Side-chain swaps in an antibody Fv against a Shinella DUF982 protein

The target is a DUF982 domain-containing protein from Shinella: MRVPVLVDWPASVIVNLDELGGPQIVGSTREAAFLLMQFWPTRRGQAFGEALRLCADALDAHVDPKVARRAFLKAAEEAGIVVRLH

The starting Fv has a heavy chain (HC) and a light chain (LC), each numbered sequentially: VH: EVQLVQSGAEVKKPGESLKISCKGSGYTGSINGIGWVRQMPGKGLEWMGIIRLDTSFTRYSPSFQGQVTISADKSITTAYLQWSSLKASDTAMYYCARFELTGSPSILHWGQGTLVTVSS VL: DIVMTQTPLSSPVTLGQPASISCRSSQSLPDIGGISMLYWLQQRPGQPPRLLIYEISKRYSGVPDRFSGSGAGTDFTLKISRVEAEDVGVYYCMQLRKFIGTFGGGTKVEIK

Computed backbone of the complex, before any changes:
């Protein structure tokens, strides 16, 4: 087995997503974009919209992954699904 | 490399129960989903549903909701597909398929298939 | 459910000639930062399905470069640039949004 784990964030964000049956550890912009796109509990928040945009920009290498991480964390806080990082 | 090994072929009568398995190895990433796909004789592929191995969270295609049970034993990385009462129309090939839920969800690996034959 | 409509149903092809398979989805399929749950699968006679293309255009490991995928929105295409005898089989497009999958009806590629 040789498929590398994509980890581009300095620390993970943990979110509790009902559509995935519980907590999810998120360590990369790709994972974050996937969750925002497919499983986010609401599509109406301002922080949600910013997270989608900044994750897409980071995947295109226009913005630092740390910026995407911060935006994702804000979207998770807005949705009330954050589980504390360790 | 990811490998999915399914249980052997089954010959059953209508009304009997059945549980077939899909055992995985070589997984990467933190969370794995196992999907089940039906292929009736001479027909195309049909998605039945998926299970998250670590939590047993399941999601069924609407036409299969209530018709089968998908379950898992995470200690042996195995997913199951189960009927309480088989019908002749359940005669088909059944495949399992795997992808990472959060790592690289776009990669799909397939088991070899389990042929289920239900006849009087 | 997202309906995947695949054409042609059958594609008889002379060895070494190209084949082109079309797939149309009933709804636009999201593509954010190159992330997509749109796949192309090959099923050779008597074998399980095999992943060819993921994320619309990305070849899976070990898939020859004569296979290519393209498309966006509702319209997707698989091309085989030079069909070989081993390419005989049925090809499926597939989407997997929210882990509820649907497949195209299949395209049989065969040598004439």
């Amino acid at each position: 087995m040789r498929v590398p784990v994509l980890v581009d964030w300095p620390a993970s964000v943990i979110v509790n997503l009902d559509e995935l049956g519980g907590p999810q550890i998120v360590g990369s912009t790709r994972e974050a974009a996937f969750l925002l796109m497919q499983f986010w509990p609401t599509r109406r928040g301002q922080a949600f919209g910013e997270a989608l945009r900044l994750c897409a920009d980071a995947l295109d290498a226009h913005v630092d992954p740390k910026v995407a991480r911060r935006a994702f964390l804000k979207a998770a806080e807005e949705a009330g699904i954050v589980v504390r990082l360790h | 490399e990811v490998q999915l090994v399914q249980s052997g072929a089954e010959v059953k009568k209508p009304g009997e129960s059945l549980k077939i398995s899909c055992k995985g190895s070589g997984y990467t990433g933190s969370i794995n989903g196992i999907g089940w796909v039906r292929q009736m004789p001479g027909k195309g592929l049909e998605w039945m549903g998926i299970i998250r191995l670590d939590t047993s969270f399941t999601r069924y295609s609407p036409s299969f909701q209530g018709q089968v049970t998908i379950s898992a034993d995470k200690s042996i990385t195995t997913a199951y597909l189960q009927w309480s009462s088989l019908k002749a129309s359940d005669t088909a090939m059944y495949y399992c398929a795997r992808f990472e839920l959060t790592g690289s969800p776009s990669i799909l690996h397939w088991g070899q298939g389990t042929l289920v034959t239900v006849s009087s | 459910d997202i309906v995947m409509t695949q054409t042609p149903l059958s594609s008889p092809v002379t060895l070494g000639q190209p084949a082109s398979i079309s797939c149309r989805s009933s709804q636009s399929l999201p593509d954010i930062g190159g992330i997509s749950m749109l796949y192309w699968l090959q099923q050779r006679p008597g074998q399980p399905p095999r992943l060819l293309i993921y994320e619309i255009s990305k070849r899976y490991s070990g898939v020859p470069d004569r296979f290519s995928g393209s498309g966006a929105g509702t319209d997707f295409t698989l091309k085989i640039s030079r069909v070989e005898a081993e390419d005989v089989g049925v090809y499926y497009c597939m989407q997997l949004r929210k882990f509820i999958g649907t497949f195209g009806g299949g395209t049989k590629v065969e040598i004439k």

All structures and effects on binding described here are computed, not measured.

The first design makes the swap HC T102K in CDR-H3, where the threonine rests against the target's Gln24 and Glu31. (Residues without a chain label belong to the target.) Predicted affinity increases, and this design becomes the current lead. HC Lys102 keeps the Glu31 contact and hydrogen bonds to the Ile25 backbone, while HC Arg52 trades a bond to the Pro23 backbone for one to Gln24. Lysine's longer reach probably helps in this setting.

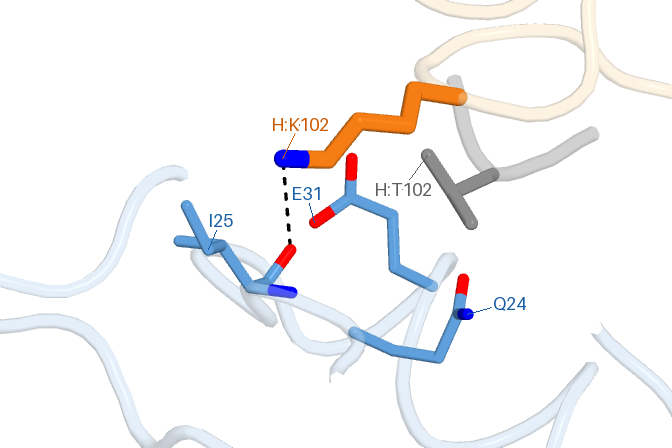
HC T102K is shown with the old side chain in gray, the new one in orange, and target Gln24, Ile25 and Glu31 in blue. In every panel, a dashed line is a polar contact in that particular model; the description keeps to bonds found in a majority of the models.

The next design combines HC K102T with LC K98Q. The HC lysine contacts Ile25 and Glu31; the LC lysine, in CDR-L3, lies against Gln38 and Phe39 and bonds to Gln38 through its backbone. The pair ranks worse than the current lead. LC Gln98 keeps those contacts and adds a hydrogen bond, but HC Thr102 only grazes Leu6 and Glu31. Undoing the first swap is a plausible cause.

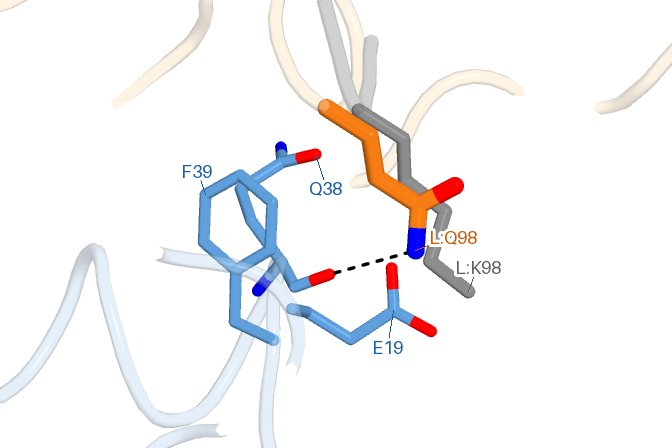
LC K98Q is shown with target Glu19, Gln38 and Phe39.

LC P30I/D31V alters neighbors in CDR-L1, where the proline leans on Met37 and the aspartate just brushes it. The calculation strongly disfavors this design. It yields no reliable placement on the target, so new contacts cannot be read. Proline's rigidity or aspartate's polarity may help shape the loop.

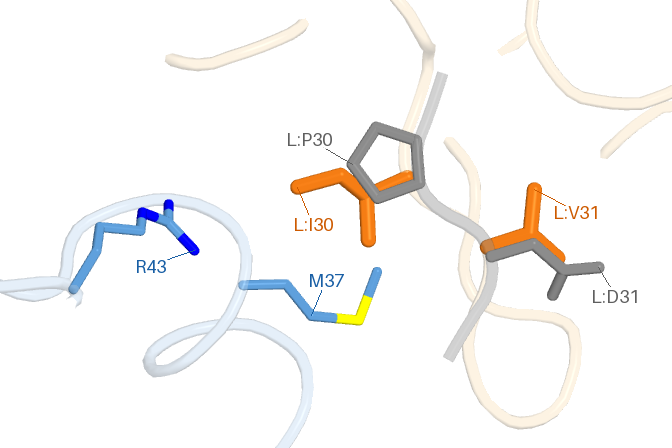
LC P30I/D31V is shown with target Met37 and Arg43.

In LC I35L/K98N, the CDR-L1 isoleucine being replaced touches Arg30 and Met37, and the lysine touches Gln38 and Phe39. Predicted affinity decreases sharply. The bound arrangement is uncertain, so contacts cannot explain why two modest swaps cost so much together.

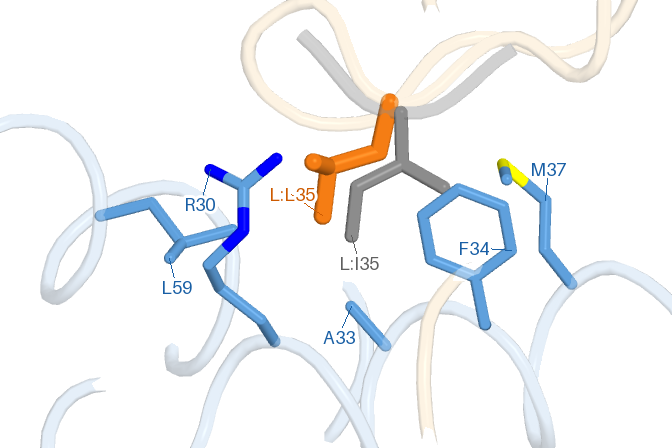
LC I35L is shown with target Arg30, Ala33, Phe34, Met37 and Leu59.

Another design pairs HC F57H with LC P30E. The phenylalanine, in CDR-H2, covers Glu19 and Gly21, while the proline meets Met37. This design scores far below the current lead, with no dependable model of the complex. Both swaps make a nonpolar contact more polar, and either could be responsible.

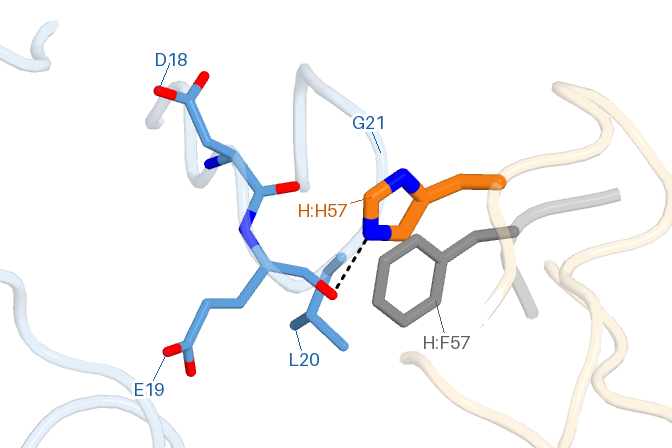
HC F57H is shown with target Asp18, Glu19, Leu20 and Gly21.

HC R52V/G103Y replaces a CDR-H2 arginine that hydrogen bonds to Gln24 and the Leu20 backbone, and a CDR-H3 glycine whose backbone bonds to Arg30. The design ranks worse. HC Val52 and HC Tyr103 scarcely reach Glu19 and Glu31, respectively, and the Fv shifts, taking LC Phe99 off Leu20 and Phe34. New HC contacts around Glu19 and Leu20 apparently do not repay these losses.

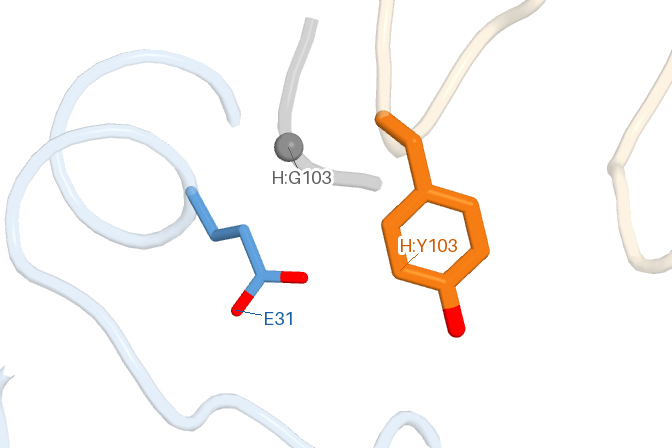
HC G103Y is shown with target Glu31.

HC K102N comes next, together with LC G33Y. The lysine engages Ile25 and Glu31, and the CDR-L1 glycine sits at the edge of Ala56 and Leu59. A large decrease in predicted affinity follows, and no trustworthy binding geometry emerges. Asparagine may be too short to reach Ile25, or the LC loop may need glycine's small size and flexibility.

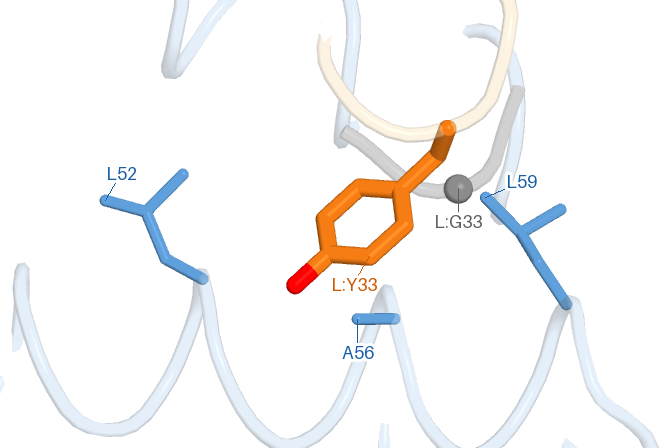
LC G33Y is shown with target Leu52, Ala56 and Leu59.

LC G33L/F99I changes the same glycine beside Ala56 and Leu59, plus the CDR-L3 phenylalanine nestled among Leu20, Phe34 and Phe39. The result ranks far worse, and its position on the target is unresolved. Crowding in CDR-L1 and the loss of a ring from an aromatic cluster are both reasonable explanations.

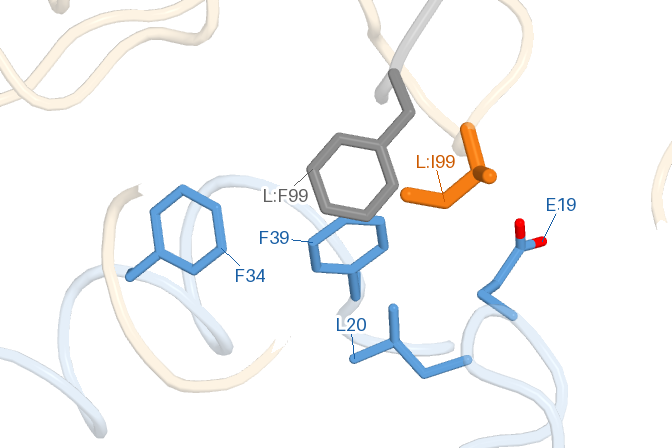
LC F99I is shown with target Glu19, Leu20, Phe34 and Phe39.

LC P30I/I35D exchanges two residues that press on Met37, with the isoleucine also reaching Arg30. This design is heavily disfavored, and the calculation cannot place it with confidence. Although aspartate could in principle pair with Arg30, putting a charge against a largely nonpolar helix face is probably costly. Losing the proline may also matter.

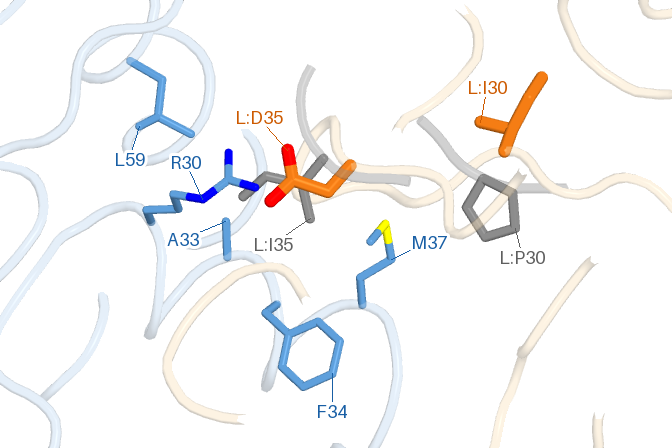
LC P30I/I35D is laid onto the current lead's pose, with target Arg30, Ala33, Phe34, Met37 and Leu59.

The following design joins HC R52K to LC I32L. The arginine bonds to Gln24 and the Leu20 backbone, and the CDR-L1 isoleucine contacts Met37, Leu52 and Ala56. It scores above the current lead, and both swaps are carried forward. LC Leu32 adds Ala33 to its contacts, and HC Lys52 retains the Gln24 bond. HC Ile31 now settles against Glu31, Phe34 and Leu35, although HC Lys102 loses its bond to Ile25. Broader packing on the target's helices likely explains the gain, but neither swap can be credited alone.

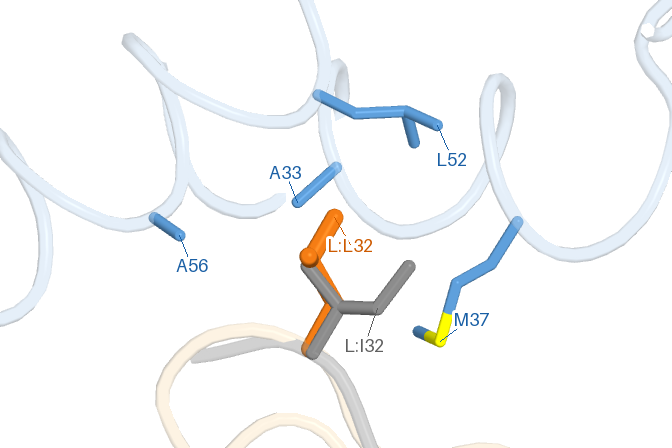
LC I32L is shown with target Ala33, Met37, Leu52 and Ala56.

LC K98L/F99W acts on CDR-L3, where the lysine meets Gln38 and Phe39 and the phenylalanine meets Leu20, Phe34 and Phe39. Predicted affinity decreases greatly. The new residues keep the same partners, including the backbone bond to Gln38, so the contacts do not account for the result.

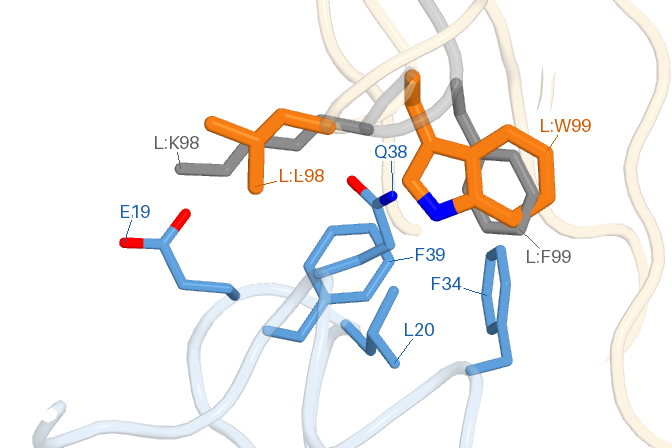
LC K98L/F99W is shown with target Glu19, Leu20, Phe34, Gln38 and Phe39.

HC P105E is then combined with LC I35L. The CDR-H3 proline lies against Arg30, and the isoleucine against Arg30, Met37 and Leu59. The calculation favors this design, which becomes the current lead. LC Leu35 gives up Leu59 but gains Ala33 and Phe34. HC Glu105 only skims Arg30, while the HC Gly103 backbone gains a bond to it. Better leucine packing or a negative charge near Arg30 may contribute. LC I35L fared badly earlier, so its effect seems to depend on the accompanying residues.

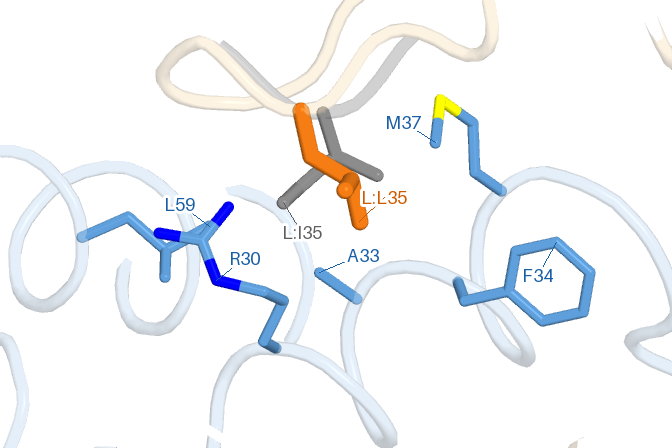
LC I35L is shown with target Arg30, Ala33, Phe34, Met37 and Leu59.

HC S30V/K102T replaces a CDR-H1 serine that touches Gln24 and bonds to the Ile25 backbone, and a lysine that by now has only a glancing contact with Arg30. Predicted affinity increases, and the current lead takes both swaps. HC Val30 fits against Ile25 and Glu31, and HC Thr102 takes over the backbone bond to Arg30 from HC Gly103. LC Pro30 leaves Met37. Having already lost its Ile25 bond, the lysine probably had little advantage left over threonine.

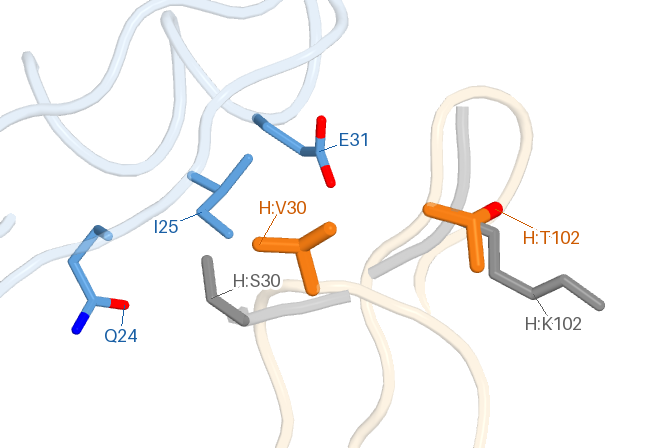
HC S30V/K102T is shown with target Gln24, Ile25 and Glu31.

A further design carries HC V30S and LC K98N, changing the valine on Ile25 and Glu31 and the lysine on Gln38 and Phe39. It ranks about level with the current lead, which is retained. HC Ser30 hydrogen bonds to Glu31, and LC Asn98 keeps the backbone bond to Gln38 without the packing. Both positions appear to tolerate these residues, though opposing effects could cancel.

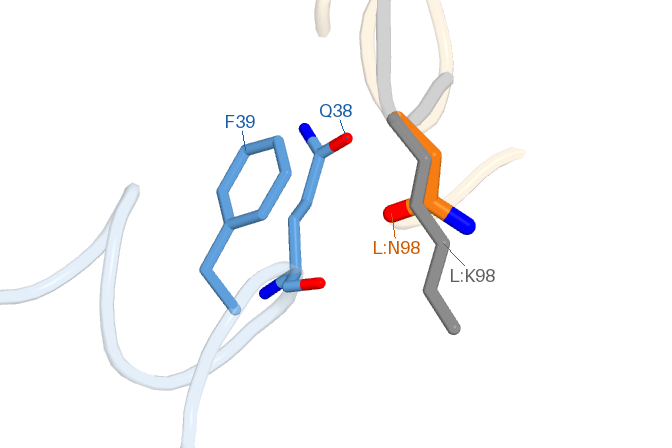
LC K98N is shown with target Gln38 and Phe39.

LC L32W/G33F puts aromatic rings in place of the leucine that contacts Ala33, Met37, Leu52 and Ala56, and the glycine bordering Ala56 and Leu59. It scores far below the current lead. LC Phe33 spreads across the helical patch, but LC Trp32 holds only Met37 and Leu52, and LC Leu35 loses Phe34 and Met37. The added bulk seems to displace packing that already fit well.

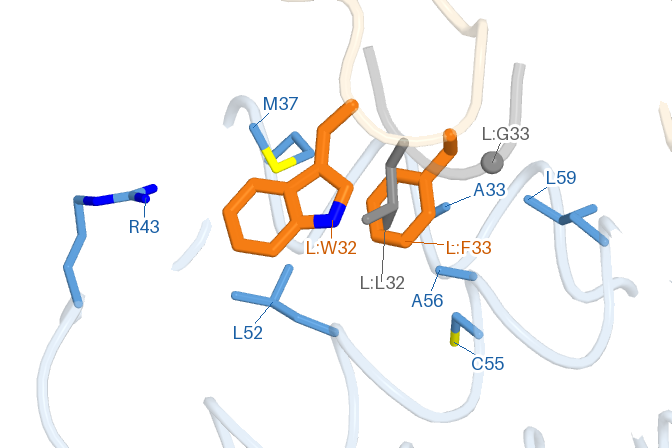
LC L32W/G33F is shown with target Ala33, Met37, Arg43, Leu52, Cys55, Ala56 and Leu59.

HC K52F is paired with LC G33V. The lysine rests on Leu20 and bonds to Gln24, while the glycine lightly touches Ala56 and Leu59. This design ranks much worse. LC Val33 makes fuller contact with both, but HC Phe52 keeps only Leu20. Elsewhere, LC Leu32 loses Leu52 and LC Lys98 loses Gln38. The lost hydrogen bonds and disturbed loop packing may both count.

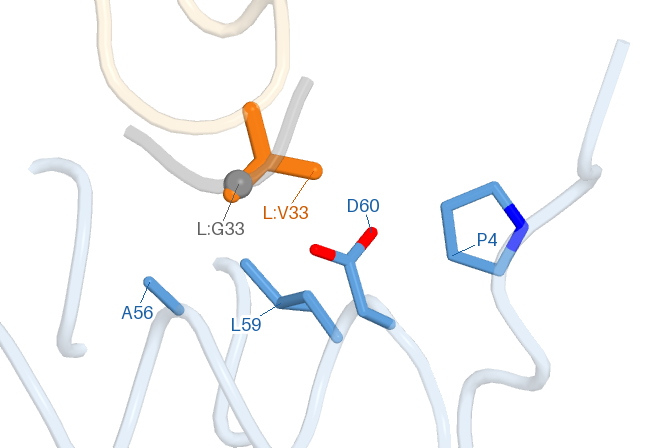
LC G33V is shown with target Pro4, Ala56, Leu59 and Asp60.

HC K52I changes only the lysine that engages Leu20 and Gln24. Predicted affinity decreases steeply. HC Ile52 makes no lasting contact, and the HC Arg59 salt bridge to Glu19, the HC Thr102 bond to Arg30 and the HC Ile31 contact with Glu31 all disappear. This isolated swap suggests that a long hydrogen bond donor here steadies much of the HC interface.

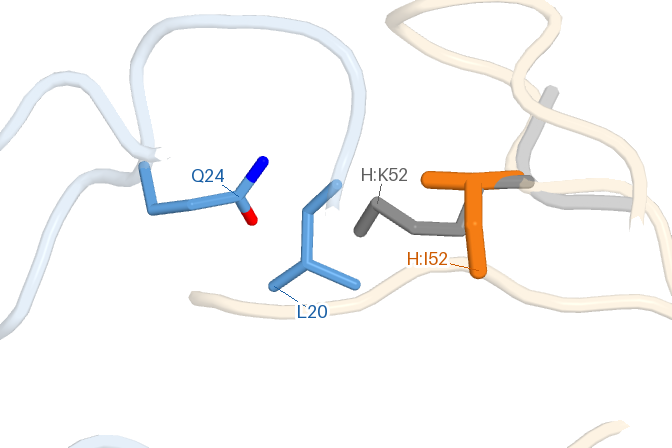
HC K52I is shown with target Leu20 and Gln24.

The best design overall carries HC S30V/R52K/P105E and LC I32L/I35L, has a confidently predicted interface, and ranks far better than the start: VH: EVQLVQSGAEVKKPGESLKISCKGSGYTGVINGIGWVRQMPGKGLEWMGIIKLDTSFTRYSPSFQGQVTISADKSITTAYLQWSSLKASDTAMYYCARFELTGSESILHWGQGTLVTVSS VL: DIVMTQTPLSSPVTLGQPASISCRSSQSLPDLGGLSMLYWLQQRPGQPPRLLIYEISKRYSGVPDRFSGSGAGTDFTLKISRVEAEDVGVYYCMQLRKFIGTFGGGTKVEIK

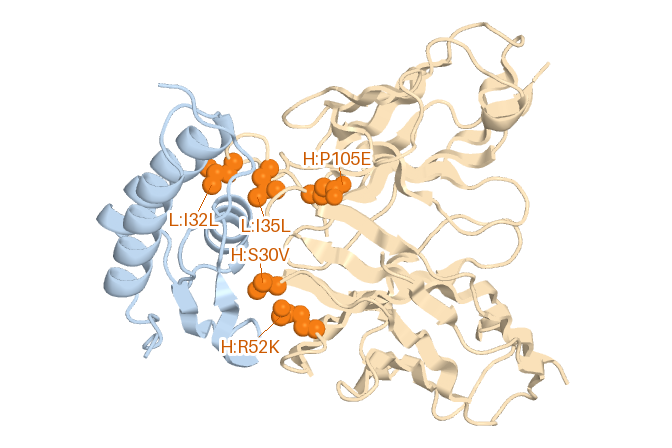
The whole complex is shown with the target in pale blue, the Fv in pale orange, and side chains that differ from the start as orange spheres.

Against this target, the predictions favor well-fitted nonpolar side chains on the helical surface around Ala33, Phe34 and Met37. LC Leu32 and LC Leu35 cover that surface, while HC Ile31, HC Phe99, HC Leu101, LC Met37 and LC Phe99 converge on Phe34.

Around this core, they favor a long donor such as lysine at HC 52 for Gln24, with HC Phe57 and HC Arg59 holding the Glu19 loop. Arg30 is met by a salt bridge from LC Glu55 and backbone bonds from HC Thr102 and HC Glu105. HC 30 and LC 98 allow some variation, and the choice of lysine or threonine at HC 102 depends on context.

The calculation disfavors every design with a hydrophobic residue at HC 52, a side chain in place of LC Gly33, or a replacement for LC Pro30 or LC Phe99, as well as the design with aspartate at LC 35. Only the HC 52 preference is supported by a lone swap; the others are inferred from pairs.